# Mutating a minibinder against a bacterial glyoxalase-family enzyme

The target is a bacterial catechol 2,3-dioxygenase-like enzyme of the lactoylglutathione lyase family.

Target sequence: MIAALDGLGAITLFTEDLARTAAFYRDVFGLPLLFEDDASAAFRFGGTVINVLRADAAHELIEPAPVGGTDAGRRMQLTVWVADTDAVCAQLAEHGVALLNGPVDRPWEQRTATFTDPGGHVWEVAQTLSPAS

Starting binder, a 92-residue minibinder: SSREEERRVVLRLVRKIVEAKRNGSTRFSFYMLYLIQFMVQHGLDDEILDEAKESFDELIADFDDKEEKERLKQQFENALEFARDVREARRR

Backbone model:
Amino acid sequence: MIAALDGLGAITLFTEDLARTAAFYRDVFGLPLLFEDDASAAFRFGGTVINVLRADAAHELIEPAPVGGTDAGRRMQLTVWVADTDAVCAQLAEHGVALLNGPVDRPWEQRTATFTDPGGHVWEVAQTLSPAS
Amino acid sequence: SSREEERRVVLRLVRKIVEAKRNGSTRFSFYMLYLIQFMVQHGLDDEILDEAKESFDELIADFDDKEEKERLKQQFENALEFARDVREARRR
């Protein structure tokens, strides 16, 4: 057990298109910008930083592991817990964001929907459902 | 003292941040992330945060692009506000 590993400071998202991906977090999520330069834009997401980074600037961060291309499969999903998944989906549609799936009731008693940002990162919004009586 | 050392580190990072921005260096974002991490991890008090803001604003005062200056001031204030809010959440 490593007690020091007890929270996320930042999530760095690699993208082939910094401008479009950063605009998604600014305009769809409505996040305040913390800082930006030609390689990255970083946003406040609650108590965590979302750092959007150009993929061609990501190599030194993760070497010797390679930076995945646009044809790499998805290996992660980020979840926001919401009170009303259907309301969020309606707002996503107003912003022109297409869903990958949902809204749907899952067997584990959540109502979920998924979508991607322009960089191909998968987000889920999930609401709890009332447990069966 | 630990507080005075923290103050010196913050002000040194502010100088590196502005230098990186002036030179168009992509190290700007690395220094900004380090500053945010440092401020959060050490729970810096408002006097040090205010001094960082004053130093930042002074150091960018001679930038030619007025719109860029205003954006940079707001971005730096957003970073300080983030650190302040995380500090307050941890004190609960």

All structures and mutational effects described here come from computation, and none from experiment.

## The beginning of helix 2

The first mutant of the binder is R27K, in helix 2, where the arginine forms a salt bridge with target E60. On this prediction, R27K would make binding about as strong as before. Lysine holds no steady contact, and binder F28 and F30 lose touch with target D37 and L61. Retaining a positive charge near E60 may be enough. The starting design remains the incumbent, the best so far, on which each new mutant is built.

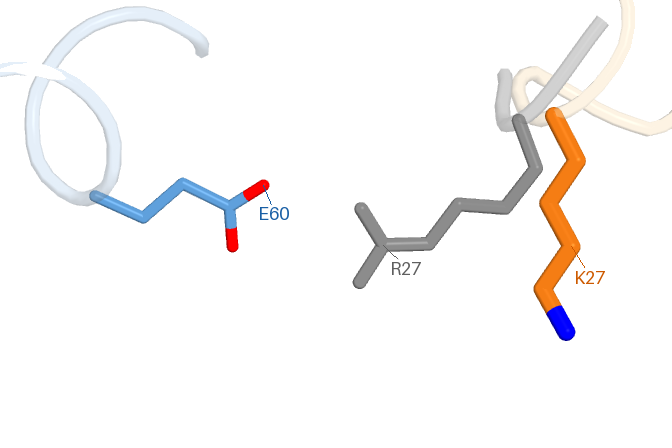
R27K beside target E60, with the old side chain in gray, the new one in orange and target residues in blue. These views use one predicted model apiece and draw its polar contacts as dashes; the text follows the consensus of the predictions, so the two can differ.

S29M replaces a serine that rests on target F35 and hydrogen-bonds to target D37 and S40. Predicted binding stays roughly put. Methionine lies against target F35, S40 and L53, so new packing may offset the lost hydrogen bonds. The incumbent is unchanged.

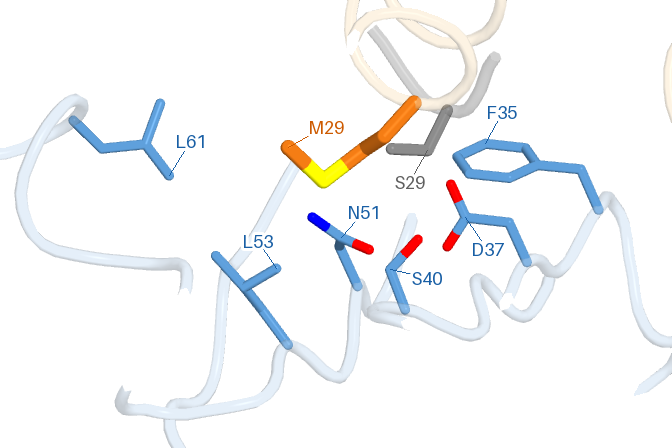
S29M among target F35, D37, S40 and L53.

## Helices 4 and 2 along the target's strands

F82N removes a helix 4 ring that lies across target R44, G47, T48 and V49. In this mutant, modelled recognition of the target is poorer than in the incumbent. Asparagine touches target L34 and hydrogen-bonds to R44, while binder S29 loses some hydrogen bonding. A small polar group probably cannot replace the ring's broad nonpolar surface.

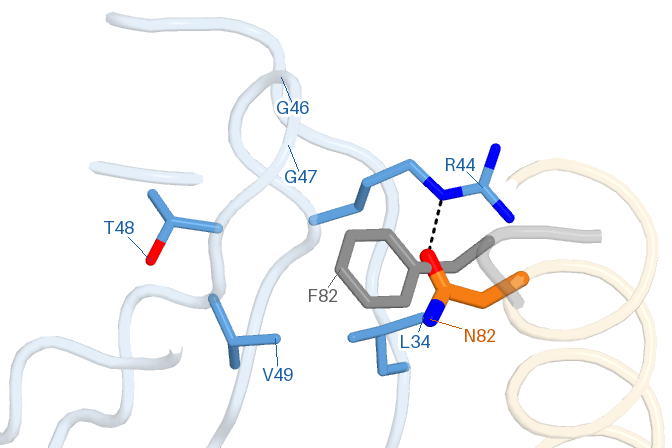
F82N with target L34, R44, G47, T48 and V49.

L33R and E81K come together. Binder L33, in helix 2, contacts target F35, and E81, in helix 4, grazes target R44. Relative to the incumbent, the pair is predicted to disfavor complex formation. The new arginine still reaches F35, but the lysine puts a positive charge near R44. Repulsion is plausible, as is a cost for placing charge at a hydrophobic contact; this mutant cannot separate the two.

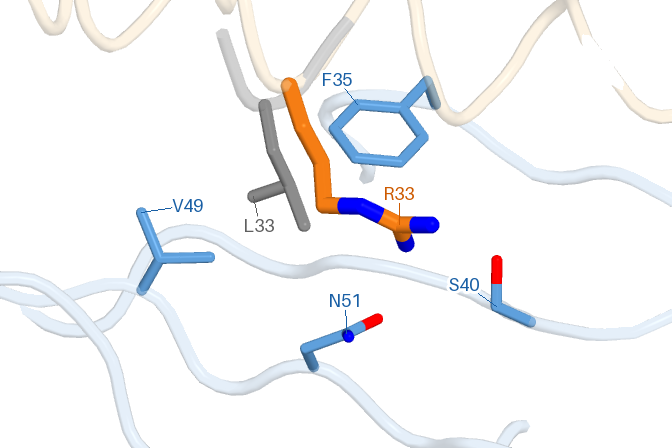
L33R with target F35, S40, V49 and N51.

## Around target F35

F28N and I36F both alter helix 2, where F28 covers target F35, E36 and D37, and I36 also meets F35. On this prediction, they would make binding far weaker. No reliable bound arrangement emerges, so there are no new contacts to read. Losing one ring or crowding in another could each disturb the packing around F35.

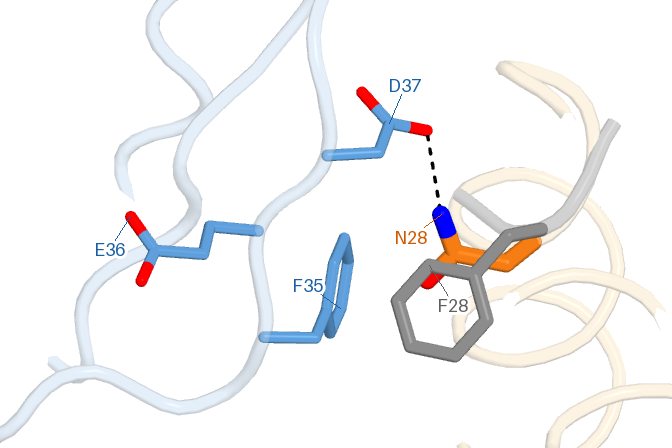
F28N beside target F35, E36 and D37.

The next mutant combines R27N and S29Q, replacing the arginine paired with target E60 and the serine that meets target F35, D37 and S40. Predicted binding goes down. Asparagine finds no lasting partner, while glutamine touches F35 and hydrogen-bonds to S40. The missing positive charge is a reasonable suspect, though the D37 hydrogen bonds disappear too.

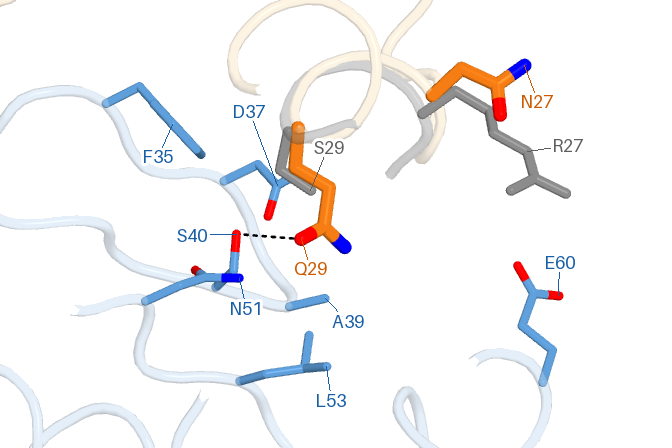
R27N and S29Q with target F35, D37, S40 and E60.

S29D and I36R change that same serine and the isoleucine against target F35. Modelled recognition is far poorer than in the incumbent, and the mutant has no dependable placement on the target. Aspartate could repel target D37, and arginine would bring charge into a nonpolar contact, but neither explanation is tested alone.

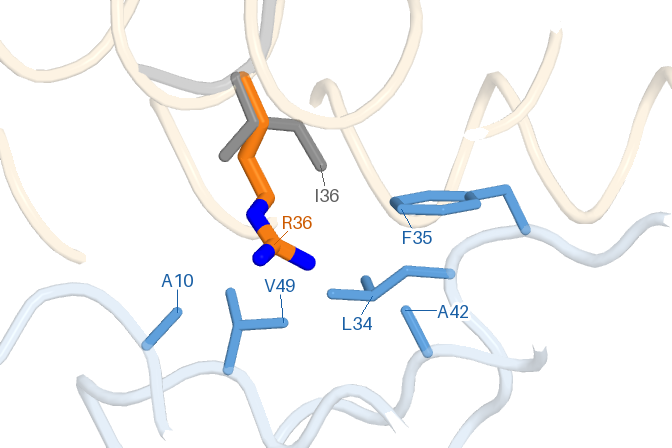
I36R, laid onto the earlier design's pose, near target L34, F35 and V49.

## The middle and beginning of helix 2

Y34A shortens a helix 2 tyrosine that has no consistent contact with the target. Relative to the incumbent, it is predicted to favor complex formation. Alanine makes no contact either, but binder T26, F30 and L33 gain contacts with target A57, L53 and V49, respectively, while S29 gives up hydrogen bonding. Removing the bulky ring may let the helix settle differently. This mutant becomes the incumbent.

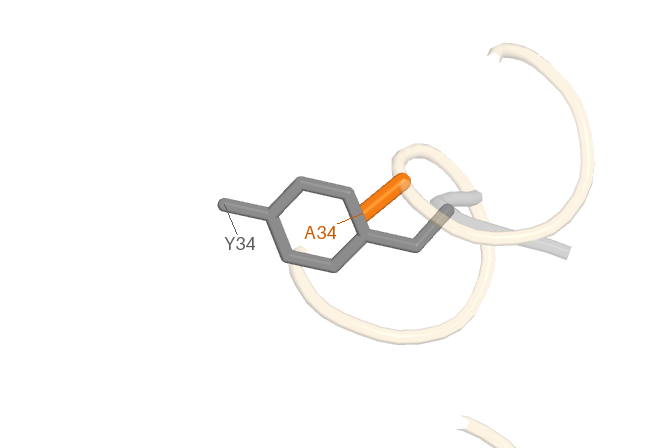
Y34A, with no target residue close enough to be drawn.

S29Y and F30V act on neighbors: binder S29 now rests on target F35, and F30 on target L53, E60 and L61. On this prediction, the pair would make binding weaker. Tyrosine reaches F35, S40 and L53, but valine loses steady contact altogether. Since the large methionine is tolerated at 29, the loss of the F30 ring seems the likelier cause, without being isolated.

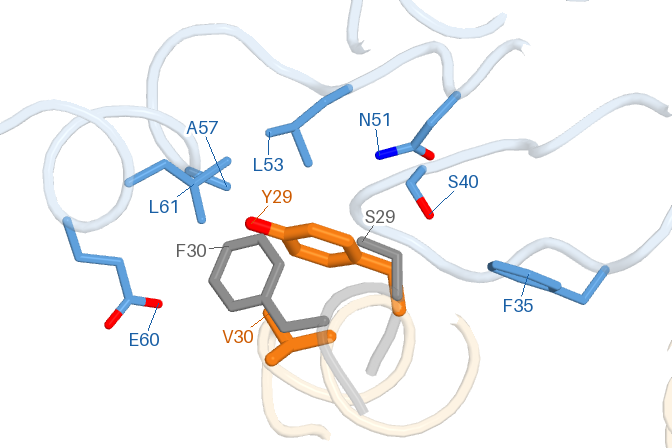
S29Y and F30V among target F35, S40, L53, E60 and L61.

R27A removes the side chain that bridges to target E60. Predicted binding goes down. Alanine has no stable contact, and binder F30 slips off target L53 and E60, although S29 regains hydrogen bonds. Set beside the tolerated lysine, this suggests that positive charge matters here.

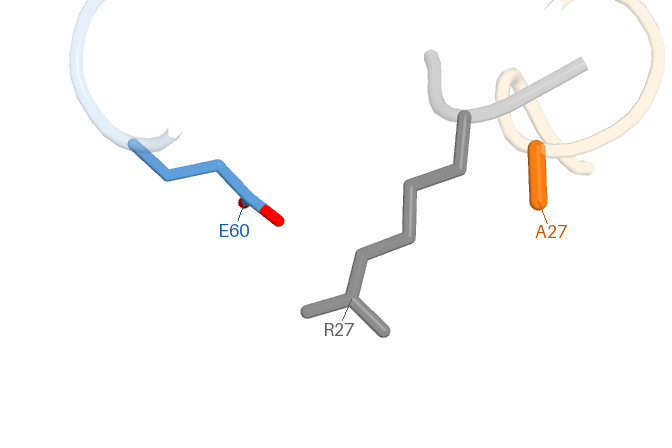
R27A beside target E60.

S29G strips away the serine side chain lying against target F35. In this mutant, modelled recognition is improved over the incumbent. Glycine only brushes target F35, D37 and S40, so the contacts do not explain the gain. Backbone freedom near the start of the helix may help; simple crowding is less convincing, given the methionine result. S29G joins Y34A in the incumbent.

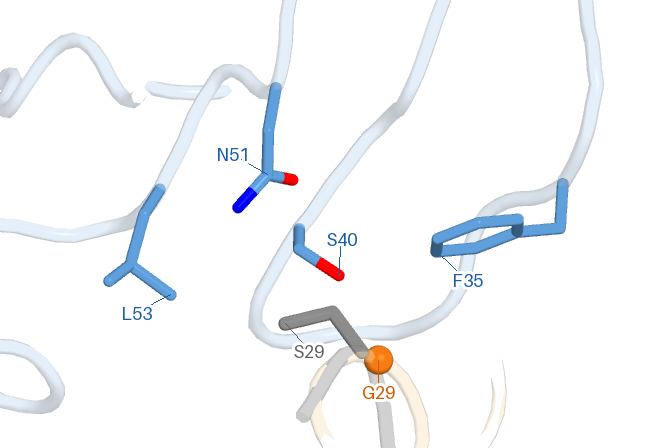
S29G with target F35, S40, N51 and L53.

F28P and F30Q replace the rings that contact target F35 and D37, and target L53, E60 and L61, respectively. Relative to the incumbent, they are predicted to disfavor complex formation strongly. Proline keeps only D37, and glutamine trades its predecessor's packing for a hydrogen bond to E60. Hydrogen bonds gained elsewhere apparently cannot repay the lost aromatic surface, and proline may also distort the helix.

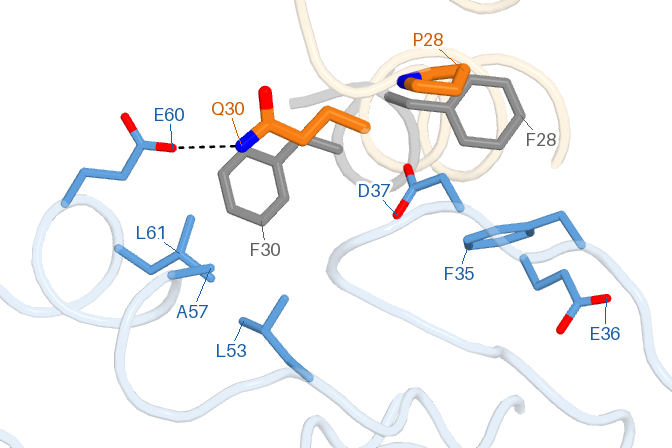
F28P and F30Q with target F35, D37, L53, E60 and L61.

## Helix 4 and the supporting helices

F82L changes the ring that now touches target L34, R44, G47 and V49. On this prediction, it would make binding weaker. Leucine keeps L34 and R44 but no longer reaches G47 or V49. Together with the asparagine result, this suggests that the site needs a broad side chain and that hydrophobicity alone is insufficient.

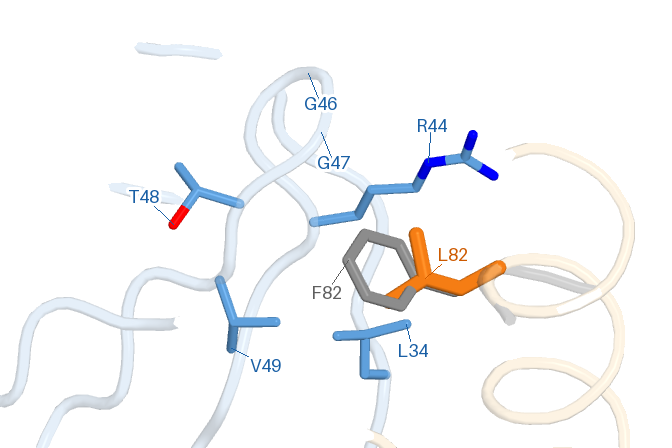
F82L with target L34, R44, G47 and V49.

F56L, in helix 3, and E77K, in helix 4, replace residues without regular target contacts. Predicted binding goes up. Neither new side chain engages the target steadily, but binder V86 now meets target G47. Altered core packing or a more positive binder could contribute, though the contacts cannot say which mutation matters. Both enter the incumbent.

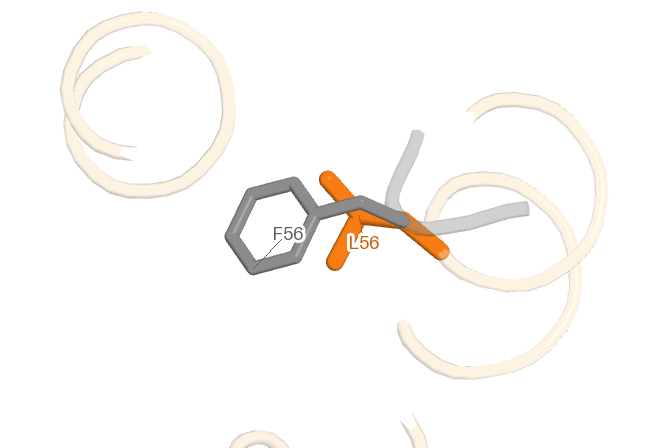
F56L, with no target residue near enough to show.

R3Y changes a helix 1 arginine with no persistent target contact, and its companion E81D shortens the glutamate that grazes target R44. Modelled recognition is about equal to that of the incumbent. Tyrosine stays out of the interface, and aspartate keeps both the negative charge and the glancing contact, which probably explains the indifference. Neither is kept.

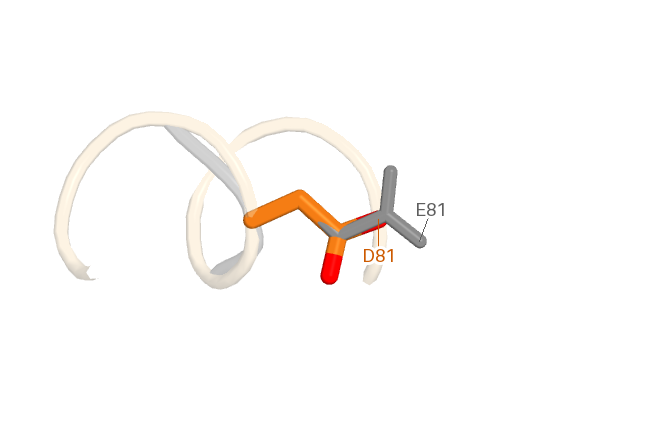
E81D, with no target residue within drawing range.

## Along helix 2

A34S adds a hydroxyl to an alanine that makes no steady target contact. Relative to the incumbent, it is predicted to leave complex formation essentially unaffected. Serine also finds no partner, consistent with small size being what counts here. Alanine stays.

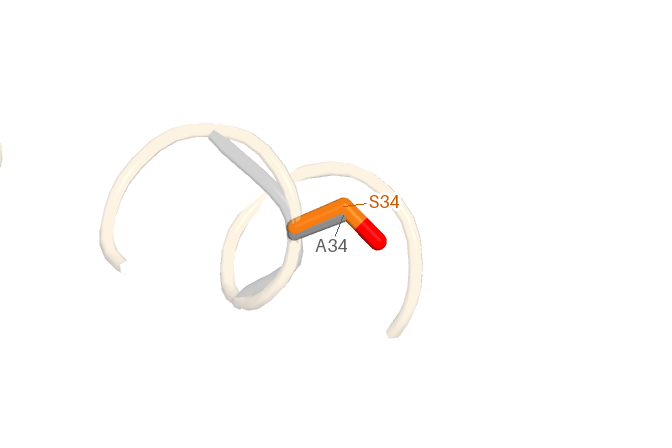
A34S, with no target residue close enough to appear.

M32F replaces a methionine lying against target F35. On this prediction, binding would be little different. Phenylalanine makes the same contact, so either hydrophobic side chain seems to serve, and the incumbent keeps methionine.

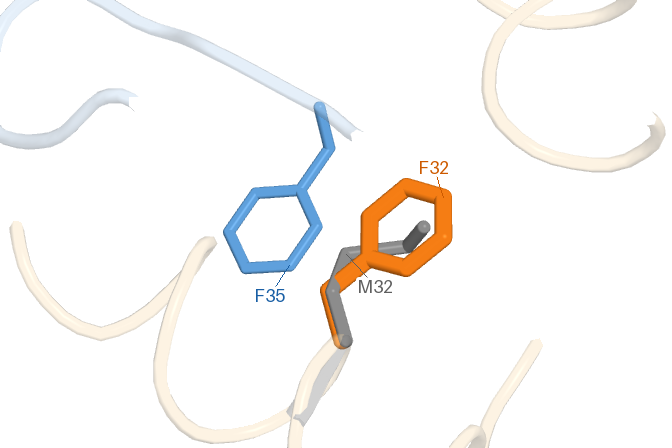
M32F against target F35.

R27L puts a nonpolar residue in place of the arginine paired with target E60. Predicted binding goes down. Leucine holds no contact, and binder F30 also loses E60. Bulk without charge apparently cannot stand in for arginine, so R27 stays.

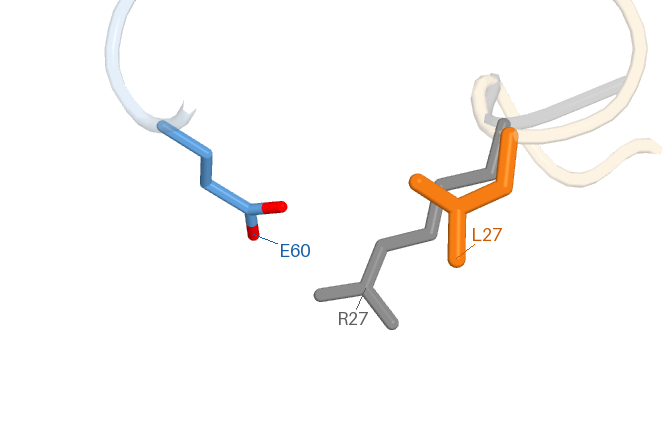
R27L beside target E60.

## What this target wants from a binder

The best design carries S29G, Y34A, F56L and E77K. It is predicted to bind far better than the starting design, with a confidently modelled interface.

Final sequence: SSREEERRVVLRLVRKIVEAKRNGSTRFGFYMLALIQFMVQHGLDDEILDEAKESLDELIADFDDKEEKERLKQQFKNALEFARDVREARRR

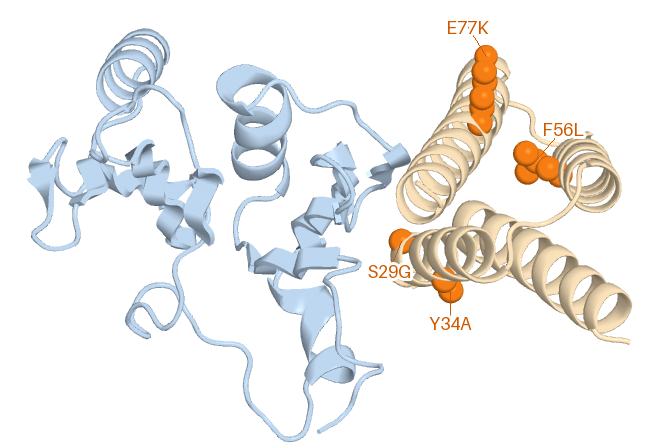
The final complex, with the target in pale blue, the binder in pale orange and the side chains that differ from the start as orange spheres.

The predictions favor a hydrophobic helix 2 face around target F35, formed by binder F28, M32, L33 and I36, with F30 covering target L53 and L61. Position 32 accepts methionine or phenylalanine. The case for keeping the others is less direct, because they change only in double mutants.

Single mutations give firmer guidance. Position 27 prefers a positive charge near target E60, and position 82 prefers phenylalanine across target L34, R44, G47 and V49. Glycine is favored at 29, and a small residue at 34. L56 and K77 are supported only as a pair. In the model, helix 4 also supplies hydrogen bonds from Q75 and N78 to the target backbone and a salt bridge from D85 to target R44, none probed by mutation.

The predictions argue against neutralizing position 27 or shrinking F82 and, more tentatively, against removing the rings at 28 and 30, adding charge around target F35, or placing a positive residue beside target R44.